The target is a Fis family transcriptional regulator from Mycobacteroides abscessus, possibly just one domain of it: MESGIRNIVLRVVHEVGSVIAVDEISTEAIRAAVTADSGAFGVALEAASLEAAIDVWITQLSNRSFSPAQRARLILTVQRGTSPFTQEIRLLHAALLRASGFDANDAAVAAHDSGASFTDIGAVLGISRQAAGFRINKLKARYG

The starting design is a 79-residue minibinder: MSFKKIKKFIEKMDPDEEFDLRMLILAKMIAKLPIDHIEKVLKLFESLKEEFPDKKDEVDELFKALLKAKMKKKKKKKK

Structure prediction before any mutation:
């Protein structure tokens, strides 16, 4: 398969089209609507990037076939931290967020909570093991 | 676990695959956002075009298709 990621993109575009019929769209109307809620962006980014990481993992790394039901279960169990693949997927998630120019800190914390080493997290974030440890421990102290 | 595989995947990612990954995330975000929240995603599409100028037309075409698909259509088309 030339690009597994490209095929996932095309499938997502098709799925969006099949759920929604659309008319002409005004840029001004879109701009005005977006200023109403800044919190929805962060929620959407987390959900979308995690699903992207799972789809990339399934197609490029897992060497497994997942039915739609199995994919849905995988997403749910990774979100809850109960999948045997959680550590691997959360590490990939952090890597893909960083590669895409997004903040990867929460995904890195989730990876560490699932057993990823600071060495691996540092490699994914492009920082030293010691810097990864400091960052993760600081973030976790804020939570508790 | 399989960090070696993840590291190899990230190291092997060429610019076309990086572009596809960024498009994937943005497409999924549009699928999840209400239509009235898409403006912030617009800024990410603009940044993507600046970073990958040879793909500008592809980005514009895909964004228009996603946004068009996202808009709910409750009324019949007008002539």
């Amino acid at each position: 398969m030339e690009s597994g990621i490209r095929n996932i993109v095309l499938r997502v575009v098709h799925e969006v089209g099949s759920v929604i019929a659309v008319d002409e769209i005004s840029t001004e109307a879109i701009r005005a609507a977006v200023t109403a809620d800044s919190g929805a962006f962060g929620v959407a980014l987390e959900a979308a990037s995690l699903e992207a990481a799972i789809d990339v993992w399934i197609t490029q790394l897992s060497n497994r076939s997942f039915s739609p039901a199995q994919r849905a279960r995988l997403i749910l169990t990774v979100q809850r931290g109960t999948s045997p693949f959680t550590q691997e997927i959360r590490l990939l998630h952090a890597a893909l967020l960083r590669a895409s120019g997004f903040d990867a800190n929460d995904a890195a914390v989730a990876a560490h909570d699932s057993g990823a080493s600071f060495t691996d997290i540092g490699a994914v974030l492009g920082i030293s093991r010691q810097a990864a440890g400091f960052r993760i421990n600081k973030l976790k102290a804020r939570y508790g | 676990m399989s960090f070696k595989k993840i590291k190899k995947f990230i190291e092997k990612m060429d610019p076309d695959e990086e572009f596809d990954l960024r498009m994937l995330i943005l497409a999924k975000m549009i699928a999840k956002l209400p239509i009235d929240h898409i403006e912030k995603v617009l800024k990410l599409f603009e940044s993507l075009k600046e970073e990958f100028p040879d793909k500008k037309d592809e980005v514009d075409e895909l964004f228009k298709a996603l946004l068009k698909a996202k808009m709910k259509k409750k009324k019949k088309k007008k002539k």

The site is mostly helical and largely nonpolar. Binder helix 1 lies near target Leu91, Leu92 and Ala123, while helix 2 runs from target Ile5 and Val9 toward Ala48 and the acidic Glu51 and Asp55. Helix 3 meets target Phe41, and helix 4 reaches target Val13 and Val16. All structures and binding effects here are computed, and none has been measured. Each design adds mutations to the working design, the best binder so far, and is compared with it.

## Design 1

Is the Lys5Glu, Met29Gln, Leu42Trp variant likely to gain or lose affinity? It is predicted to lose a great deal, and is dropped. In helix 1, Glu5 lacks lysine's hydrogen bond to the backbone of target Leu61. In helix 2, Gln29 hydrogen-bonds to the backbone of target Phe41, but puts a polar group among nonpolar side chains and loses target Ala48. In helix 3, Trp42 gives up target Ile30. Any of these could contribute.

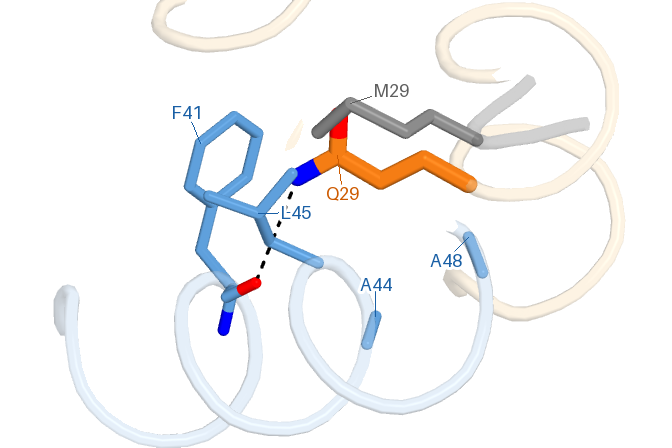
Met29Gln, with the old side chain gray, the new one orange, and target Phe41, Ala44, Leu45 and Ala48 blue. Dashes in these pictures mark polar contacts in a single prediction; the text goes by what most predictions agree on, which may be fewer bonds.

## Design 2

Which way does Leu67Ile move binding? Neither way, by prediction, so leucine stays. This helix 4 residue rests against target Ile25 and Ile30, and isoleucine holds neither steadily, suggesting these contacts matter little.

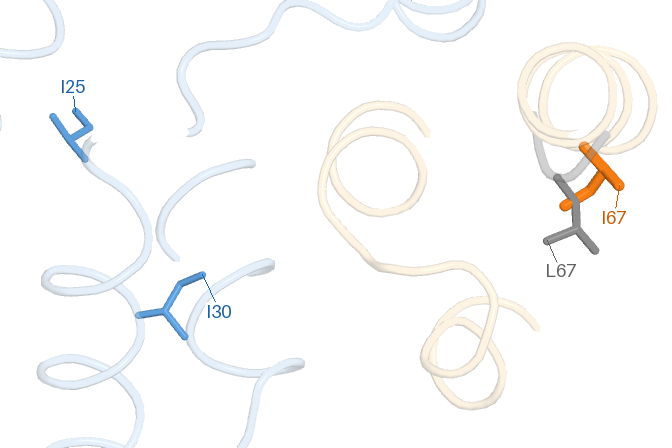
Leu67Ile beside target Ile25 and Ile30.

## Design 3

Should Met71Leu bind worse than the working design? No, it is expected to bind about as well, and is not adopted. The shorter leucine loses methionine's contact with target Ile25, another apparently dispensable helix 4 contact.

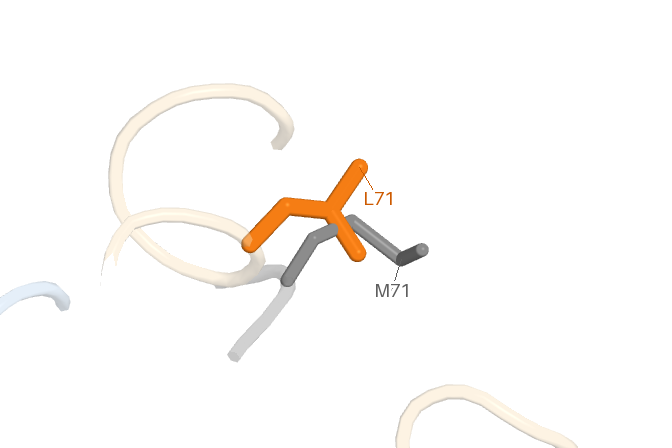
Met71Leu, with the old binder laid onto the new pose and no target residue close enough to draw.

## Design 4

Does Lys40His do anything to binding? Not really, in this prediction, so the working design stands. Both side chains lie against target Phe41 from helix 3, and only a few contacts change elsewhere.

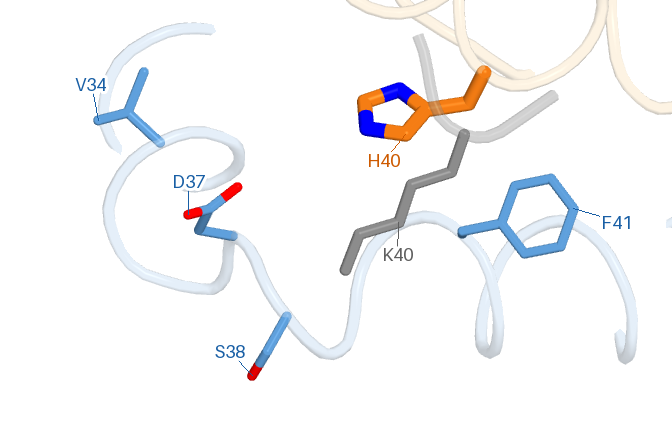
Lys40His near target Val34, Asp37, Ser38 and Phe41.

## Design 5

Could Phe3His, Arg22Ala and Lys68Trp give a tighter hold? No, the predicted hold is looser, and they are discarded. In helix 1, His3 gains a hydrogen bond to target Asp120 but loses nonpolar target Leu91 and Val124. In helix 2, Ala22 only grazes target Ser100, which arginine rested against. In helix 4, Trp68 extends lysine's contact with target Val22 across the surrounding loop, yet the set as a whole falls short.

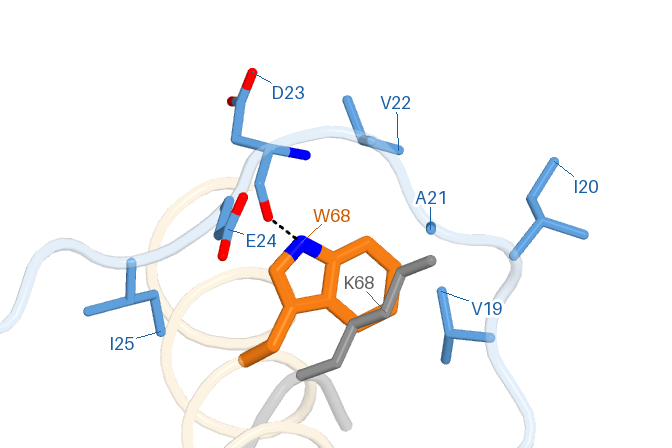
Lys68Trp along the target stretch from Val19 to Ile25.

## Design 6

Is affinity likely to rise or fall with Met13Phe, Leu33Tyr and His37Val? It is predicted to fall, so none is kept. All three sit in binder loops. Phe13 reaches target Ile5, Leu96 and Ala99, where methionine made little contact. Tyr33 trades target Ala40 for Ala47, and Val37 largely loses histidine's contacts with target Asp37 and Ala40. Binder Lys28 and Lys32 also lose contacts, which may contribute.

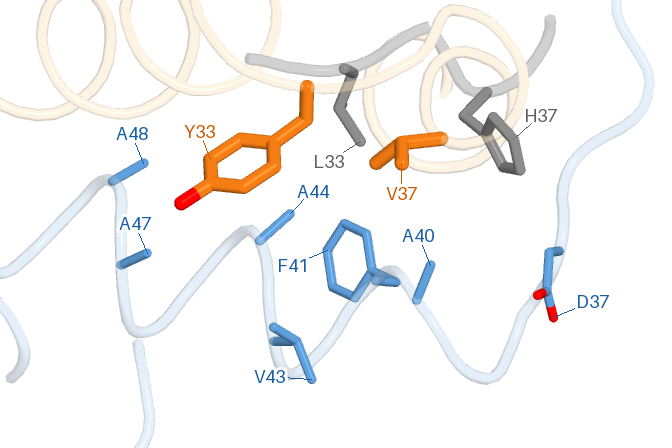
Leu33Tyr and His37Val near target Asp37, Ala40, Ala44 and Ala47.

## Design 7

In which direction do Leu42Arg, Glu58Leu and Lys70Arg take binding? The prediction shows no real movement, and the working design stays. In helix 3, Arg42 loses target Ile30. In helix 4, Leu58 gives up the salt bridge to target Arg6, while Arg70 finds a new contact with target Val16. The effects may be small, or may cancel.

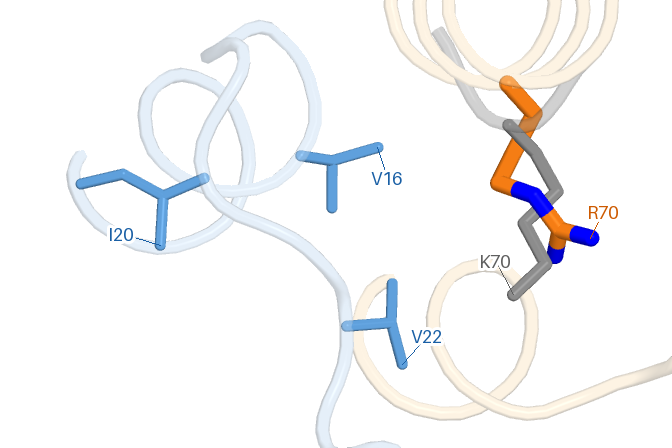
Lys70Arg near target Val16, Ile20 and Val22.

## Design 8

Should we expect worse binding from Phe3Leu, Lys28Tyr and Leu33Thr? No, predicted binding improves, and this becomes the working design. In helix 2, Lys28 formed salt bridges with target Glu51 and Asp55 but sat near the like charge of target Arg71. Neutral Tyr28 keeps the packing and hydrogen-bonds to target Arg11, Asp55 and Arg71, plausibly a better match for mixed charges. Leu3 in helix 1 and Thr33 in the loop both touch less of the target than their predecessors. Tyrosine is an appealing explanation, but its effect is not isolated.

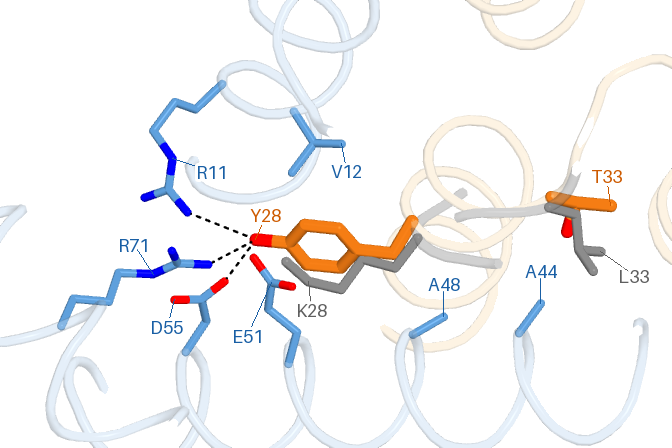
Lys28Tyr and Leu33Thr, with target Arg11, Ala44, Glu51, Asp55 and Arg71.

## Design 9

Does Pro34Gln affect binding at all? Yes, it is predicted to weaken it, so proline stays. Neither residue touches the target consistently here, so direct contacts offer no explanation. The binder does settle differently, and proline's rigidity may help shape this loop.

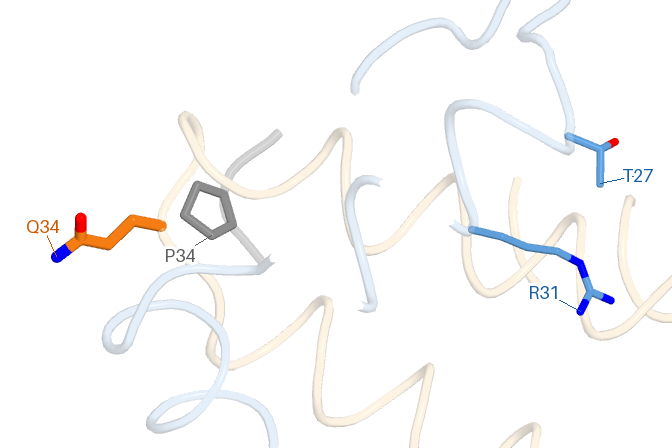
Pro34Gln near target Thr27 and Arg31.

## Design 10

Could Lys32His tighten the hold? No, the modelled hold stays similar, and lysine remains. From helix 2, histidine still lies against target Ala47 and Ala48, and replaces the salt bridge to target Glu51 with a hydrogen bond. That seems an adequate substitute.

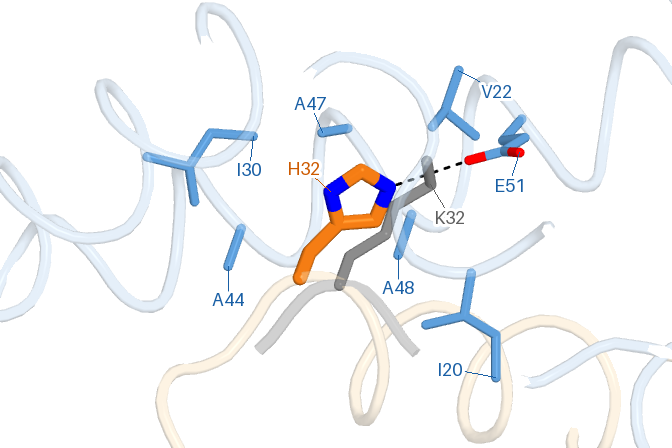
Lys32His with target Ala47, Ala48 and Glu51.

## Design 11

Is Lys40His likely to gain or lose affinity on the current working design? It is predicted to gain, and is carried forward. The helix 3 residue again meets target Phe41 before and after. The new contacts lie elsewhere: binder Lys32 forms a backbone hydrogen bond with target Ile25, binder His37 reaches target Ile30, and binder Lys70 pairs with target Glu24. The same mutation was neutral earlier, so its benefit may be indirect and depend on the surrounding sequence.

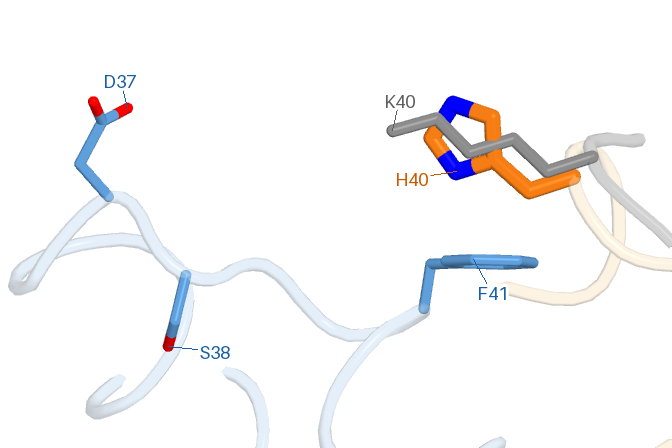
Lys40His near target Asp37, Ser38 and Phe41.

## Design 12

Does Glu18Leu push binding up or down? Neither, as computed, and it is left out. Glutamate only skims target Ala99 from helix 2, and leucine only skims target Ala99 and Ser100, probably too lightly for its nonpolar surface to help.

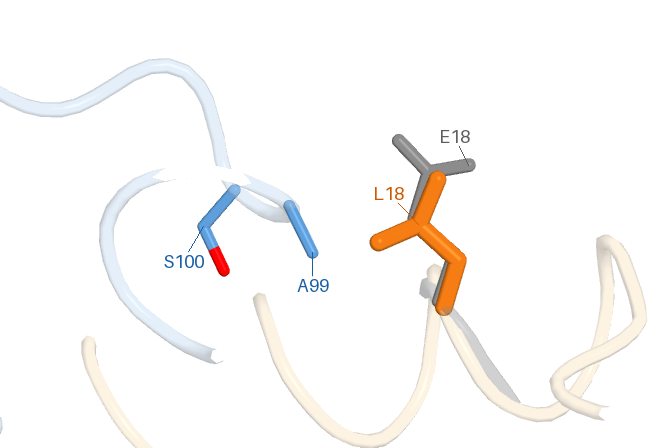
Glu18Leu near target Ala99 and Ser100.

## Design 13

Should Leu66Ala bind worse than the working design? Yes, by prediction, so leucine is retained. It rests against target Val13 from helix 4, whereas alanine hardly reaches target Val13 or Val16. This nonpolar patch appears to reward a larger side chain.

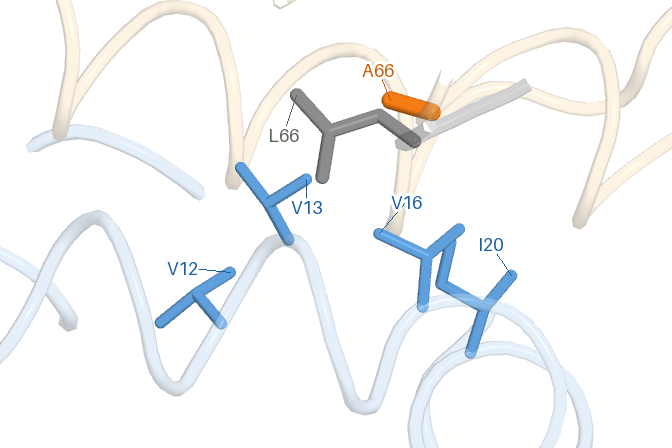
Leu66Ala facing target Val12, Val13, Val16 and Ile20.

## Design 14

Do Arg22Thr, Ala31Glu and Met71Leu make any difference? Yes, they are predicted to weaken binding, and are set aside. In helix 2, Thr22 trades target Ser100 for Phe102, and Glu31 replaces a marginal alanine with a negative charge near target Glu51, a possible repulsion. Position 71 in helix 4 makes little contact either way. The binder also moves on the target, further blurring the cause.

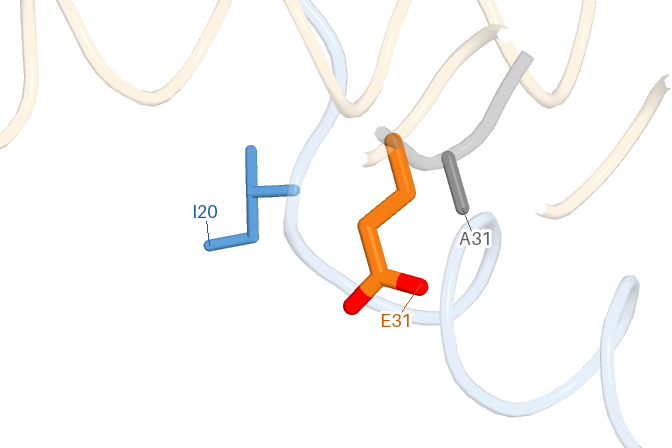
Ala31Glu near target Ile20.

## Design 15

Could Lys32Ala give a firmer grip? No, the predicted grip is far looser, and lysine stays. Alanine loses the helix 2 contacts with target Ala47 and Ala48, the salt bridge to target Glu51 and the backbone hydrogen bond with target Ile25. The new contacts of binder His37 and Lys70 vanish too. Since histidine was tolerated, this position seems to need reach and a polar group for target Glu51.

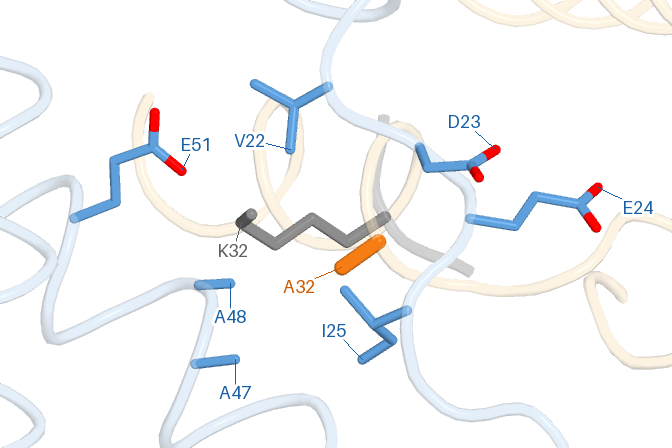
Lys32Ala with target Ile25, Ala47, Ala48 and Glu51.

## Design 16

Is Arg22Thr alone likely to gain or lose affinity? It is expected to lose, so arginine stays. From helix 2, threonine only brushes target Ser100 and Phe102, probably lacking arginine's reach. This fits both earlier designs that shortened the side chain.

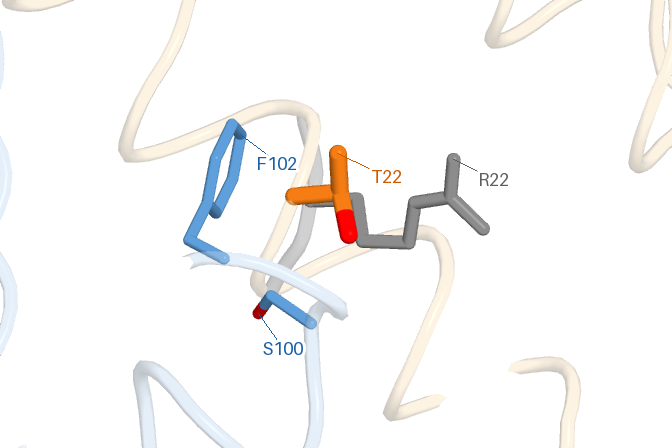
Arg22Thr beside target Ser100 and Phe102.

## Design 17

Which way does binding go with Ile10Ser, Ala27Asn and Leu44Tyr? Sharply downward, the prediction says, and they are dropped. In helix 1, Ser10 loses isoleucine's nonpolar contact with target Ala95 and instead hydrogen-bonds with target Arg98 and Ala123 as the binder repositions. Position 27 in helix 2 stays marginal, and Tyr44 in helix 3 keeps target Phe41 and Phe102. The lost packing is a plausible but untested cause.

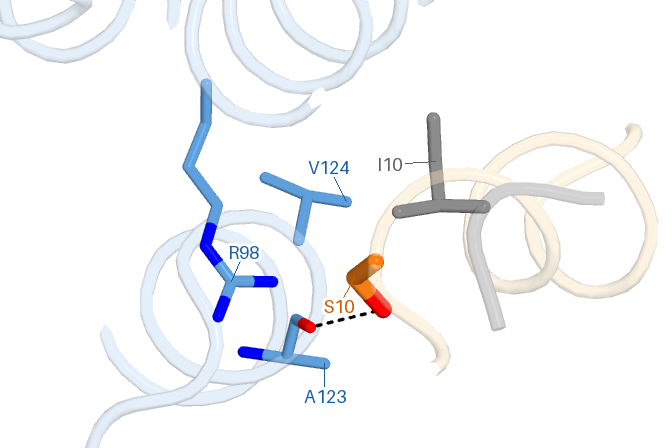
Ile10Ser with target Arg98, Ala123 and Val124, the old binder laid onto the new pose.

## Design 18

Should Leu3Tyr, His40Phe and Lys73Tyr bind worse than the working design? No, about the same in prediction, and they are not adopted. In helix 1, Tyr3 meets target Asp120 and Ala123, as leucine does by now. In helix 3, Phe40 adds target Ala40 and Ala44 to Phe41, and Tyr73 newly touches target Val19. The extra contacts bring no evident net benefit.

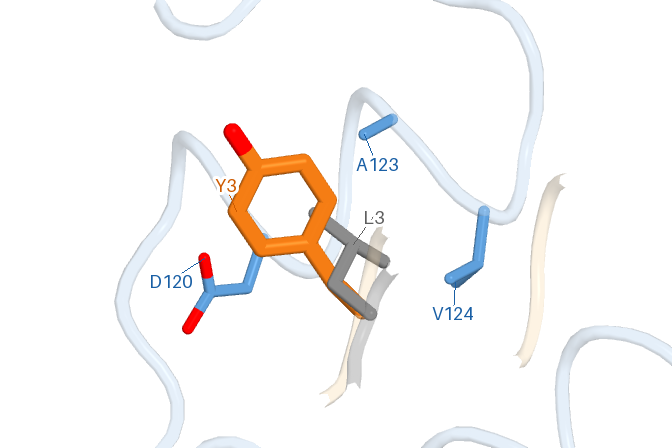
Leu3Tyr near target Asp120, Ala123 and Val124.

## What the target wants

The best design is design 11, carrying Phe3Leu, Lys28Tyr, Leu33Thr and Lys40His. It is predicted to bind better than the start, with a confidently modelled interface: MSLKKIKKFIEKMDPDEEFDLRMLILAYMIAKTPIDHIEHVLKLFESLKEEFPDKKDEVDELFKALLKAKMKKKKKKKK

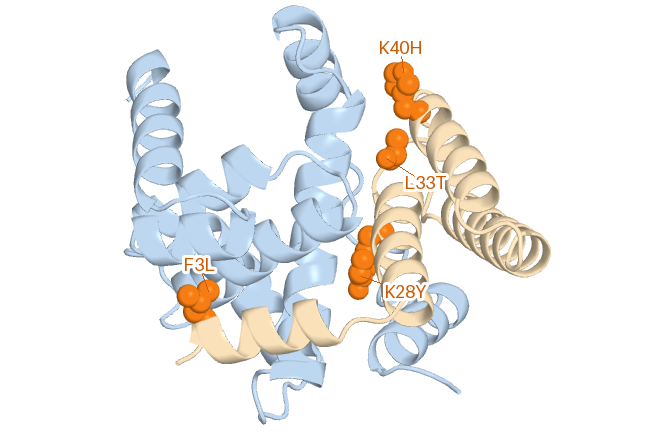
The final complex, with the target pale blue, the binder pale orange and side chains that differ from the start as orange spheres.

The predictions favor a long or polar ring side chain at binder position 32, lysine or histidine, that covers target Ala47 and Ala48 and bonds to target Glu51. They also favor Arg22 reaching target Ser100, Leu66 against target Val13, and Pro34 in the loop. His40 beside target Phe41 helps in the improved background. Tyr28 suits the mixed charges of target Asp55 and Arg71, though it was only tried with other mutations.

Nonpolar binder residues, including Phe9, Ile10, Leu24, Met29 and Leu44, supply much of the remaining modelled interface, though none was tested alone. Binder positions 18, 67 and 71 tolerate the nonpolar replacements tried. The predictions argue against shortening binder residues 22, 32 or 66 and, less certainly, against polar groups at 10 or 29 or a negative charge near target Glu51.